# Nanobody replacements against a Nif11 domain-containing protein

The target was a Nif11 domain-containing protein from Hyphomicrobiales, possibly a single domain of it.

Target sequence: MTNADMDRLKTDASGNTGLSAVLAEAVEGFSSTEDAVRFLASRGFEVTASDLAAAASDTEAPAEAEESEDAEEDGYGALMRFVRQS

Starting nanobody, numbered sequentially along the chain: QVQLQESGGGLVQPGGSLRLSCAASGFIFEYHYMYWVRQAPEKGLEWVSTIIITKNKIYYKDSVKGRFTVSRDNAKNTLYLQMNSLKPEDAAQYYCATSKTFFGGYDYRGQGTQVTVSS

The two are predicted to dock like this:
Amino acid sequence: MTNADMDRLKTDASGNTGLSAVLAEAVEGFSSTEDAVRFLASRGFEVTASDLAAAASDTEAPAEAEESEDAEEDGYGALMRFVRQS
Amino acid sequence: QVQLQESGGGLVQPGGSLRLSCAASGFIFEYHYMYWVRQAPEKGLEWVSTIIITKNKIYYKDSVKGRFTVSRDNAKNTLYLQMNSLKPEDAAQYYCATSKTFFGGYDYRGQGTQVTVSS
């Protein structure tokens, strides 16, 4: 399953980027996956809730258990954690 | 009613500088977020910067970091975008925008101001 905007999102929101920082802060305010879709659209990423759910299923579930405290978790990681928990 | 008016656009050479202004009026306390966004011909809207007024935090798209700087003049209720080292890919209609929520779309947007970069 490919969506060019999902690929670009992962690239742009991983690591120490401006989008990563904004996304990590925004995730704290999301109430649903639709909030995430709307946020990403306003930032130029046309993705669906299904795209996000598929990406979150591909992410290893225990990653946050190993490195959650002093958070090297980037914005993409925070988004995937939110979507998995939704 | 919230009103936003951009100004300061123009024609510059590559490497040049411009300062855009966004005069805000009718601001309601619950609109804590401001943005600079831009749109080039035949392209979608592109995020440039987010300003969280209540936290005094400013974020930039990576491609403009180090070249663009946002500032505010509270006395004039005006947001600025200082653009240095301008490149042809920065040419666009620039808009300031505001919203009530950090994760939604833009509730209000001005008419925009044109930035053209050409040799």
């Amino acid at each position: 399953m490919t969506n060019a905007d999902m690929d670009r999102l992962k690239t742009d929101a991983s690591g120490n980027t401006g989008l990563s920082a904004v996304l990590a802060e925004a995730v704290e305010g999301f109430s649903s996956t639709e909030d995430a879709v709307r946020f990403l659209a306003s930032r130029g990423f046309e993705v669906t809730a299904s795209d996000l759910a598929a990406a979150a299923s591909d992410t290893e579930a225990p990653a946050e258990a190993e490195e959650s405290e002093d958070a090297e978790e980037d914005g993409y990681g925070a988004l995937m954690r939110f979507v998995r928990q939704s | 009613q919230v009103q936003l008016q951009e100004s300061g656009g123009g024609l510059v050479q590559p490497g040049g500088s411009l300062r855009l202004s966004c005069a805000a009026s009718g601001f309601i306390f619950e609109y804590h977020y401001m943005y600079w966004v831009r749109q080039a011909p035949e392209k979608g809207l592109e995020w440039v910067s987010t300003i969280i007024i209540t936290k005094n935090k400013i974020y930039y798209k990576d491609s403009v970091k180090g070249r663009f700087t946002v500032s505010r003049d509270n006395a004039k209720n005006t947001l600025y975008l200082q653009m240095n080292s301008l490149k042809p890919e920065d040419a666009a209609q620039y808009y300031c925008a505001t919203s009530k929520t950090f994760f939604g779309g833009y509730d209000y947007r001005g008419q925009g101001t044109q930035v053209t970069v050409s040799s």

All structures and outcomes here were computed predictions, not laboratory measurements.

## 1. Ile52 to Lys and Phe103 to Gln

The first mutant made two hydrophobic binder residues polar, in the loops CDR2 and CDR3. Their original contacts were unknown because the starting design, the initial reference, could not be placed reliably on the target. The mutant ranked lower, and its placement was also uncertain.

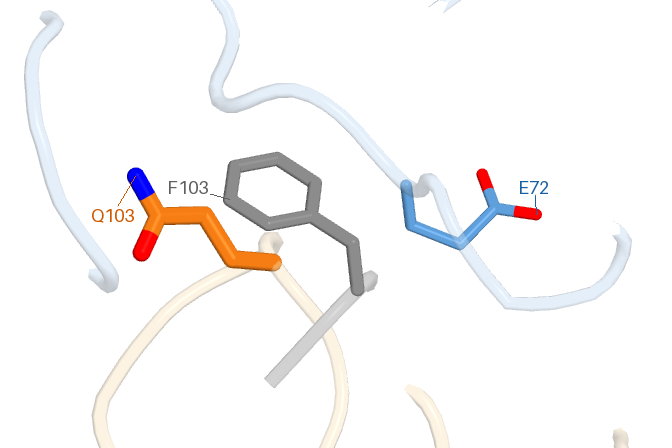
Phe103 to Gln near target Glu72, with the old binder overlaid on the new pose, the old side chain gray, the new one orange and target residues blue. Each close-up shows one of several predicted models, with close polar atoms joined by dashes; the description keeps to bonds found in a majority of the models.

## 2. Gly104 to Pro

Proline replaced a flexible CDR3 glycine with no known partners. Predicted affinity fell. Proline restricts the backbone, but without a trustworthy pose, stiffening was only a possible cause.

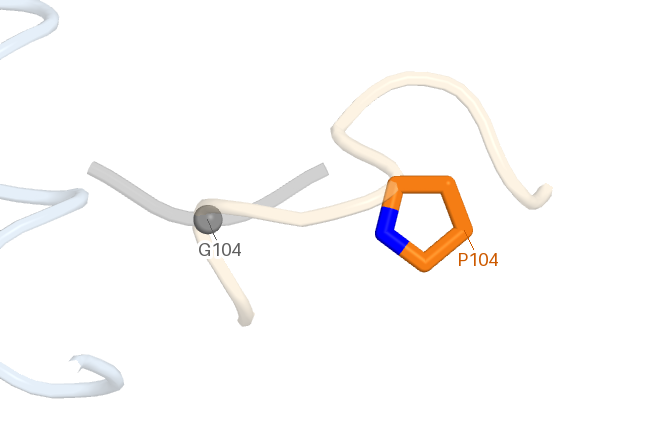
Gly104 to Pro, with the old binder overlaid on the new pose and no target residue close enough to draw.

## 3. Lys55 to Tyr

This replacement traded a positive charge in CDR2, its contacts unknown, for an aromatic ring. The modelled interaction got weaker, and no dependable complex emerged to explain why.

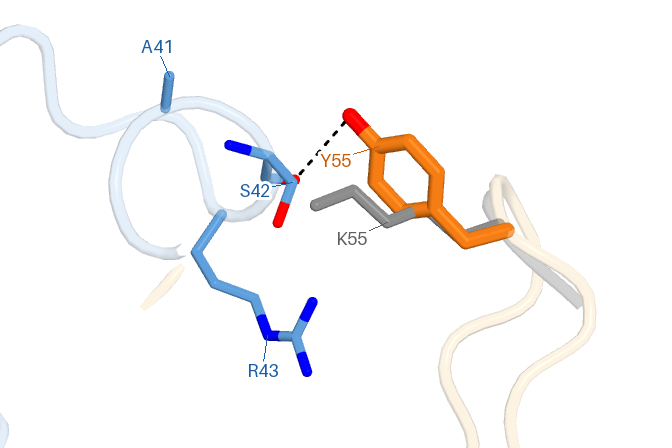
Lys55 to Tyr near target Ala41, Ser42 and Arg43, with the old binder overlaid on the new pose.

## 4. Lys57 to Arg and Gly104 to Tyr

Again without contacts to go on, this pair kept a CDR2 charge and added bulk to CDR3. It ranked below the reference, with its position on the target unresolved.

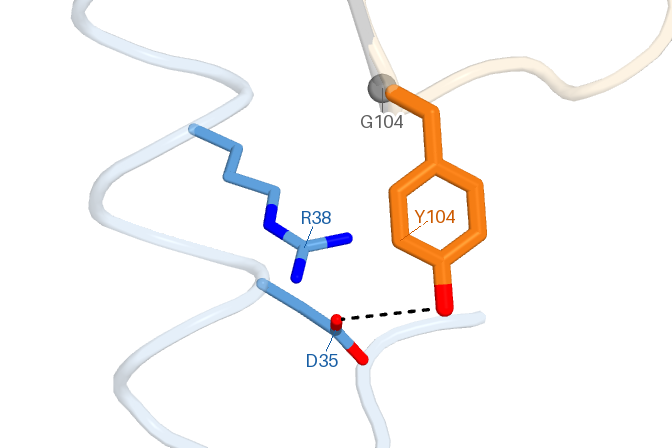
Gly104 to Tyr with target Asp35 and Arg38.

## 5. Ile52 to Leu and Lys55 to Ser

Two CDR2 replacements reshaped a hydrophobic side chain and swapped a long, charged one for a small hydroxyl group. Predicted affinity dropped, and the uncertain model could not show which mattered.

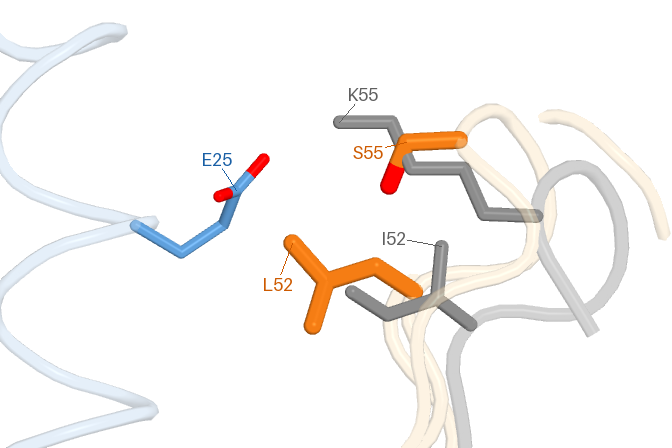
Ile52 to Leu and Lys55 to Ser with target Glu25.

## 6. Tyr35 to Arg and Tyr106 to Met

CDR1 and CDR3 each lost a tyrosine whose partners were undetermined. The result was a weaker modelled interaction, still without a reliable pose. Losing rings that can both pack and hydrogen-bond may have contributed.

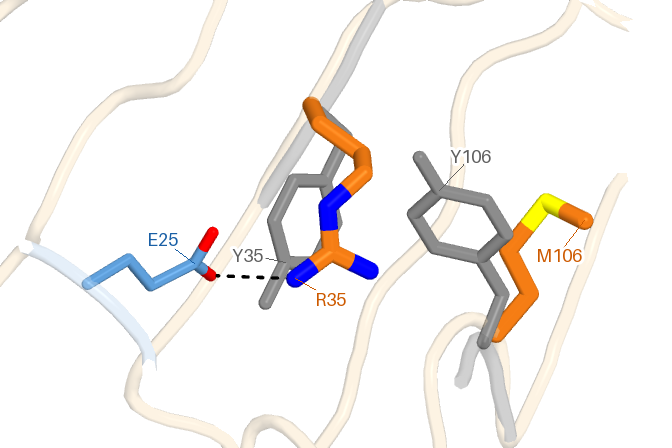
Tyr35 to Arg and Tyr106 to Met with target Glu25, the old binder overlaid on the new pose.

## 7. Lys55 to His and Tyr59 to Arg

This mutant effectively moved a positive charge along CDR2, at the cost of a tyrosine. It ranked lower, for reasons the unsettled complex did not reveal.

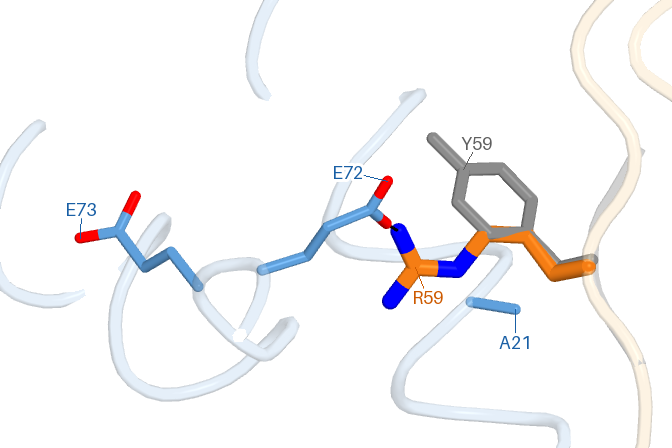
Tyr59 to Arg near target Ala21, Glu72 and Glu73, with the old binder overlaid on the new pose.

## 8. Tyr59 to Lys

Here the same tyrosine alone gave way to a flexible, positive side chain. Predicted affinity fell. No contacts could be trusted, but the single replacement suggested that tyrosine suited this position better.

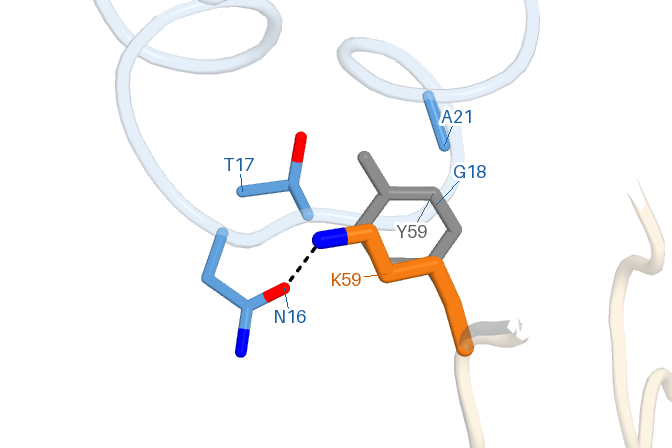
Tyr59 to Lys near target Asn16, Thr17, Gly18 and Ala21, with the old binder overlaid on the new pose.

## 9. Ile52 to Tyr and Gly104 to Trp

Large aromatics entered CDR2 and CDR3 at positions with no established contacts. The modelled interaction weakened, and the added surface produced no convincing pose.

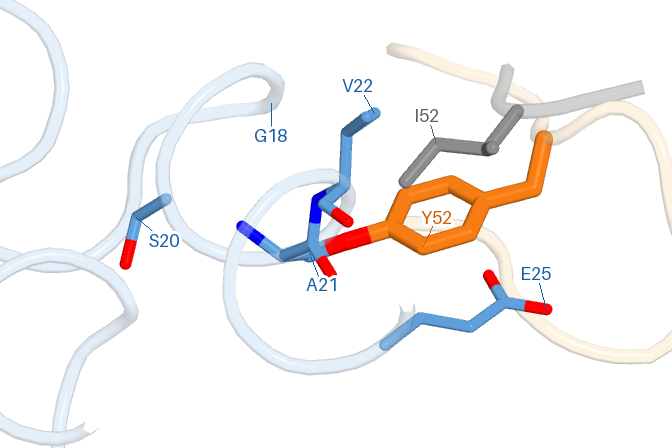
Ile52 to Tyr near target Gly18, Ser20, Ala21, Val22 and Glu25, with the old binder overlaid on the new pose.

## 10. Tyr59 to Ala and Phe103 to Asp

These replacements removed a ring from each of those loops and added a negative charge to CDR3. The mutant ranked lower and could not be placed reliably, so the starting design remained the reference.

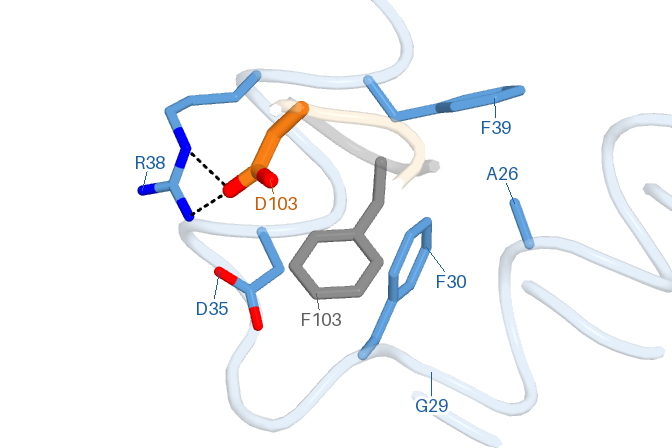
Phe103 to Asp with target Ala26, Gly29, Phe30, Asp35, Arg38 and Phe39.

## 11. Phe29 to Ser and Phe103 to Tyr

Two binder phenylalanines with unknown contacts changed: one in CDR1 became small and polar, and one in CDR3 gained a hydroxyl. Predicted affinity rose sharply, and this mutant became the reference.

The binder now had a credible pose. Its Tyr103 rested against target Ala26, Gly29 and Phe30, where small helical residues beside an aromatic plausibly left room for a ring. Binder Ser29 made no consistent target contact, though it might have acted through loop shape. Because the replacements came together, neither could take the credit alone.

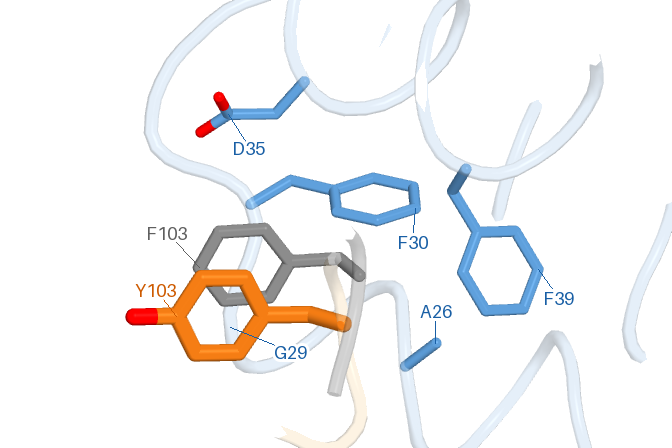
Phe103 to Tyr with target Ala26, Gly29, Phe30, Asp35 and Phe39.

## 12. Lys55 to Arg

In the new reference, binder Lys55 formed a salt bridge with target Glu25. With arginine there, the modelled interaction got stronger, and the replacement was carried forward.

Arg55 kept the same bridge. Its broad guanidinium group may have met the carboxylate more comfortably, but the contacts themselves did not explain the gain.

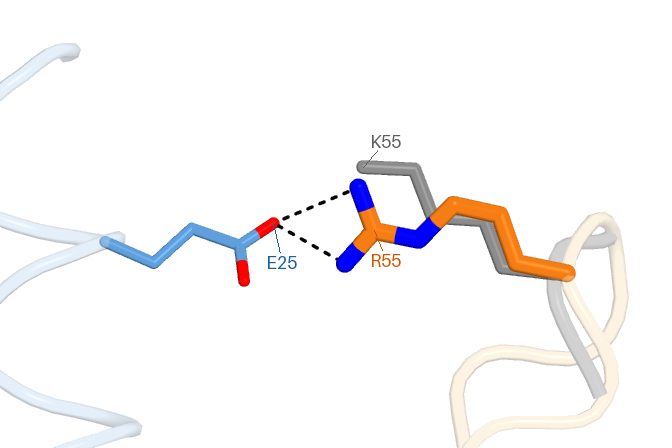
Lys55 to Arg with target Glu25.

## 13. Gly104 to Glu and Tyr106 to Gln

In CDR3, the Gly104 backbone hydrogen-bonded to target Arg43. Binder Tyr106 lay against target Ser42 and Arg43 and hydrogen-bonded to the Ser42 backbone. The double mutant ranked lower.

Glu104 kept the backbone bond but gained no salt bridge, while Gln106 only grazed Ser42. In the binder framework, Leu45 picked up contact with target Gly44, and Trp47 formed a backbone-to-backbone hydrogen bond with Arg43. These additions apparently did not make up for the lost tyrosine contacts, although replacing the glycine may also have cost something.

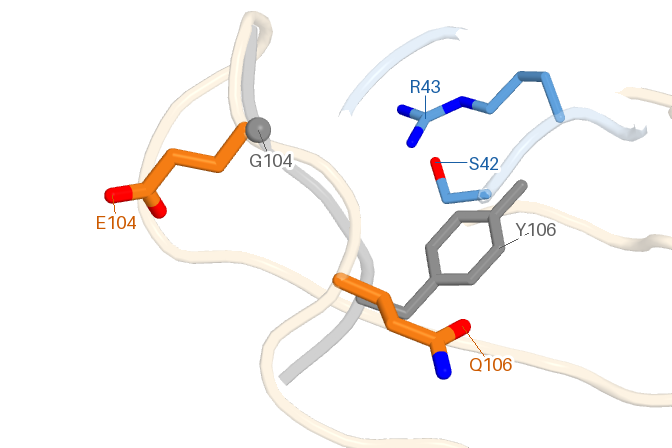
Gly104 to Glu and Tyr106 to Gln with target Ser42 and Arg43.

## 14. Ser29 to Phe and Gly105 to Pro

Binder Ser29 had no regular partner on the target, while Gly105 in CDR3 lightly brushed target Arg38, Ser42 and Arg43. Replacing both made predicted affinity fall steeply.

The pose became unreliable again. Proline may have distorted the loop between two contacting residues, or restoring Phe29 may have undone an indirect benefit of serine. This mutant could not separate the two.

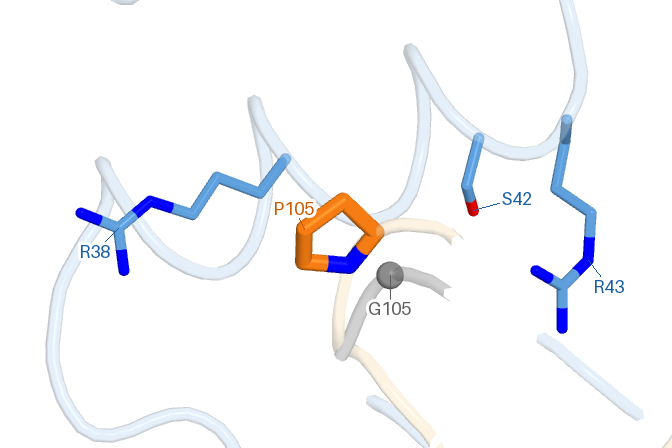
Gly105 to Pro with target Arg38, Ser42 and Arg43.

## 15. Arg55 to Asn

Binder Arg55, salt-bridged to target Glu25, gave way to a shorter, neutral amide. Predicted affinity was essentially unchanged, and the reference kept arginine.

Asn55 made no lasting target contact, so the bridge appeared dispensable. Lysine had formed it and ranked below arginine, whereas asparagine matched arginine without it. Charge pairing alone therefore could not explain this position.

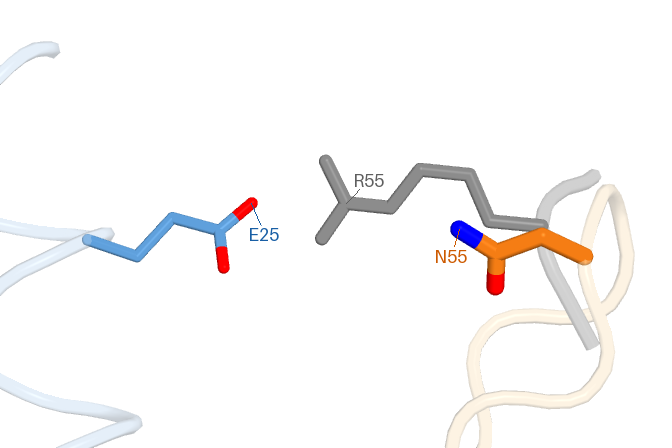
Arg55 to Asn with target Glu25.

## 16. Tyr59 to Trp and Tyr103 to Val

Binder Tyr59 sat against target Ala21 and Val22 and hydrogen-bonded to Glu25, while Tyr103 covered target Ala26, Gly29 and Phe30. The modelled interaction got weaker.

Trp59 retained only the Val22 contact, consistent with a bulkier ring that lacked tyrosine's hydroxyl. Val103 reached the same residues as before, though probably with less surface. Either replacement could have caused the decline.

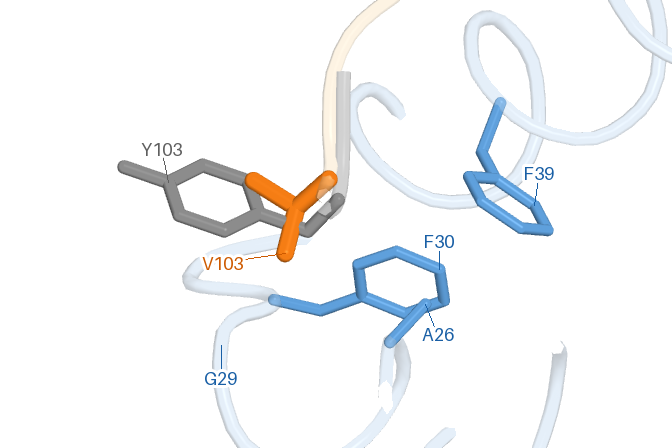
Tyr103 to Val with target Ala26, Gly29, Phe30 and Phe39.

## 17. Tyr35 to Glu and Thr50 to Leu

Tyr35 in CDR1 both leaned on and hydrogen-bonded to target Arg43, and Thr50 in CDR2 just reached target Val22. This mutant ranked far lower.

No dependable pose remained. Glutamate might seem a natural partner for arginine, but it lacks a ring for packing and is costly to bury. The larger leucine might also have crowded the interface, so both explanations stayed tentative.

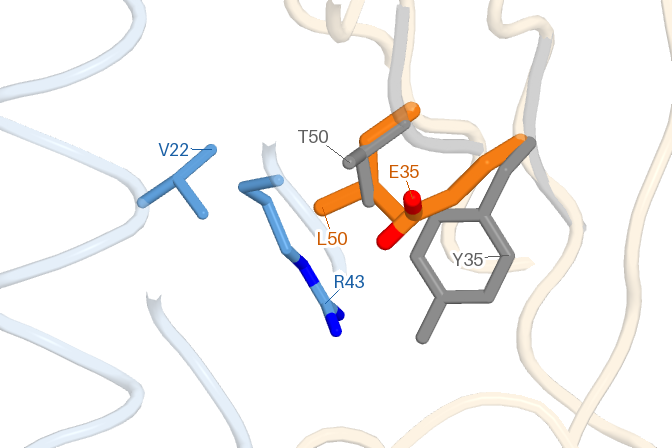
Tyr35 to Glu and Thr50 to Leu near target Val22 and Arg43, with the mutant overlaid on the reference pose.

## What the predictions favored

The best design was mutant 12, carrying Phe29 to Ser, Lys55 to Arg and Phe103 to Tyr. It ranked far above the start, and its interface was predicted with moderate confidence.

Final sequence: QVQLQESGGGLVQPGGSLRLSCAASGFISEYHYMYWVRQAPEKGLEWVSTIIITRNKIYYKDSVKGRFTVSRDNAKNTLYLQMNSLKPEDAAQYYCATSKTFYGGYDYRGQGTQVTVSS

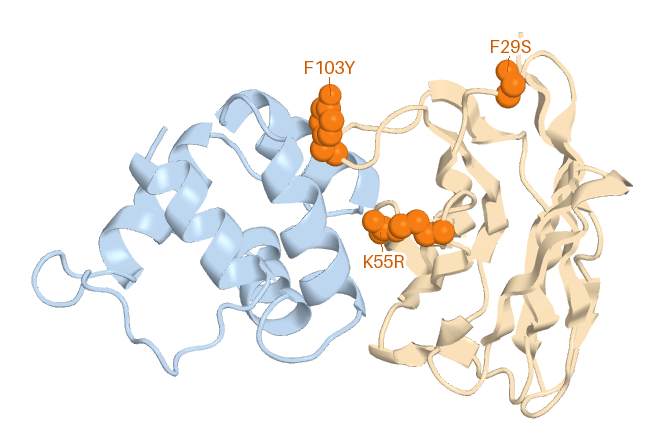
The whole final complex, with the target pale blue, the binder pale orange and side chains that differ from the start as orange spheres.

The predictions favored aromatic side chains spread over a mostly helical target surface. Binder Tyr59, Phe102 and Tyr103 covered the target stretch from Ala21 to Phe30. In the framework, Trp47 lay against target Gly18, Leu19, Val22 and Arg43, while Asp62 met target Thr17 and the Gly18 backbone. Trp47, Asp62 and Phe102 were never varied, so their preferences remained untested.

Around target Ser42 and Arg43, the favored arrangement was binder Tyr35 and Tyr106, each combining packing with a hydrogen bond, with glycines at 104 and 105. At binder position 55, near target Glu25, arginine and asparagine did about equally well. Binder Ser29 and Tyr103 were supported only as a pair.

The predictions argued against trading interface tyrosines for charged or smaller residues, enlarging Gly104 or putting proline at 104 or 105, although much of that evidence came from paired replacements or uncertain poses.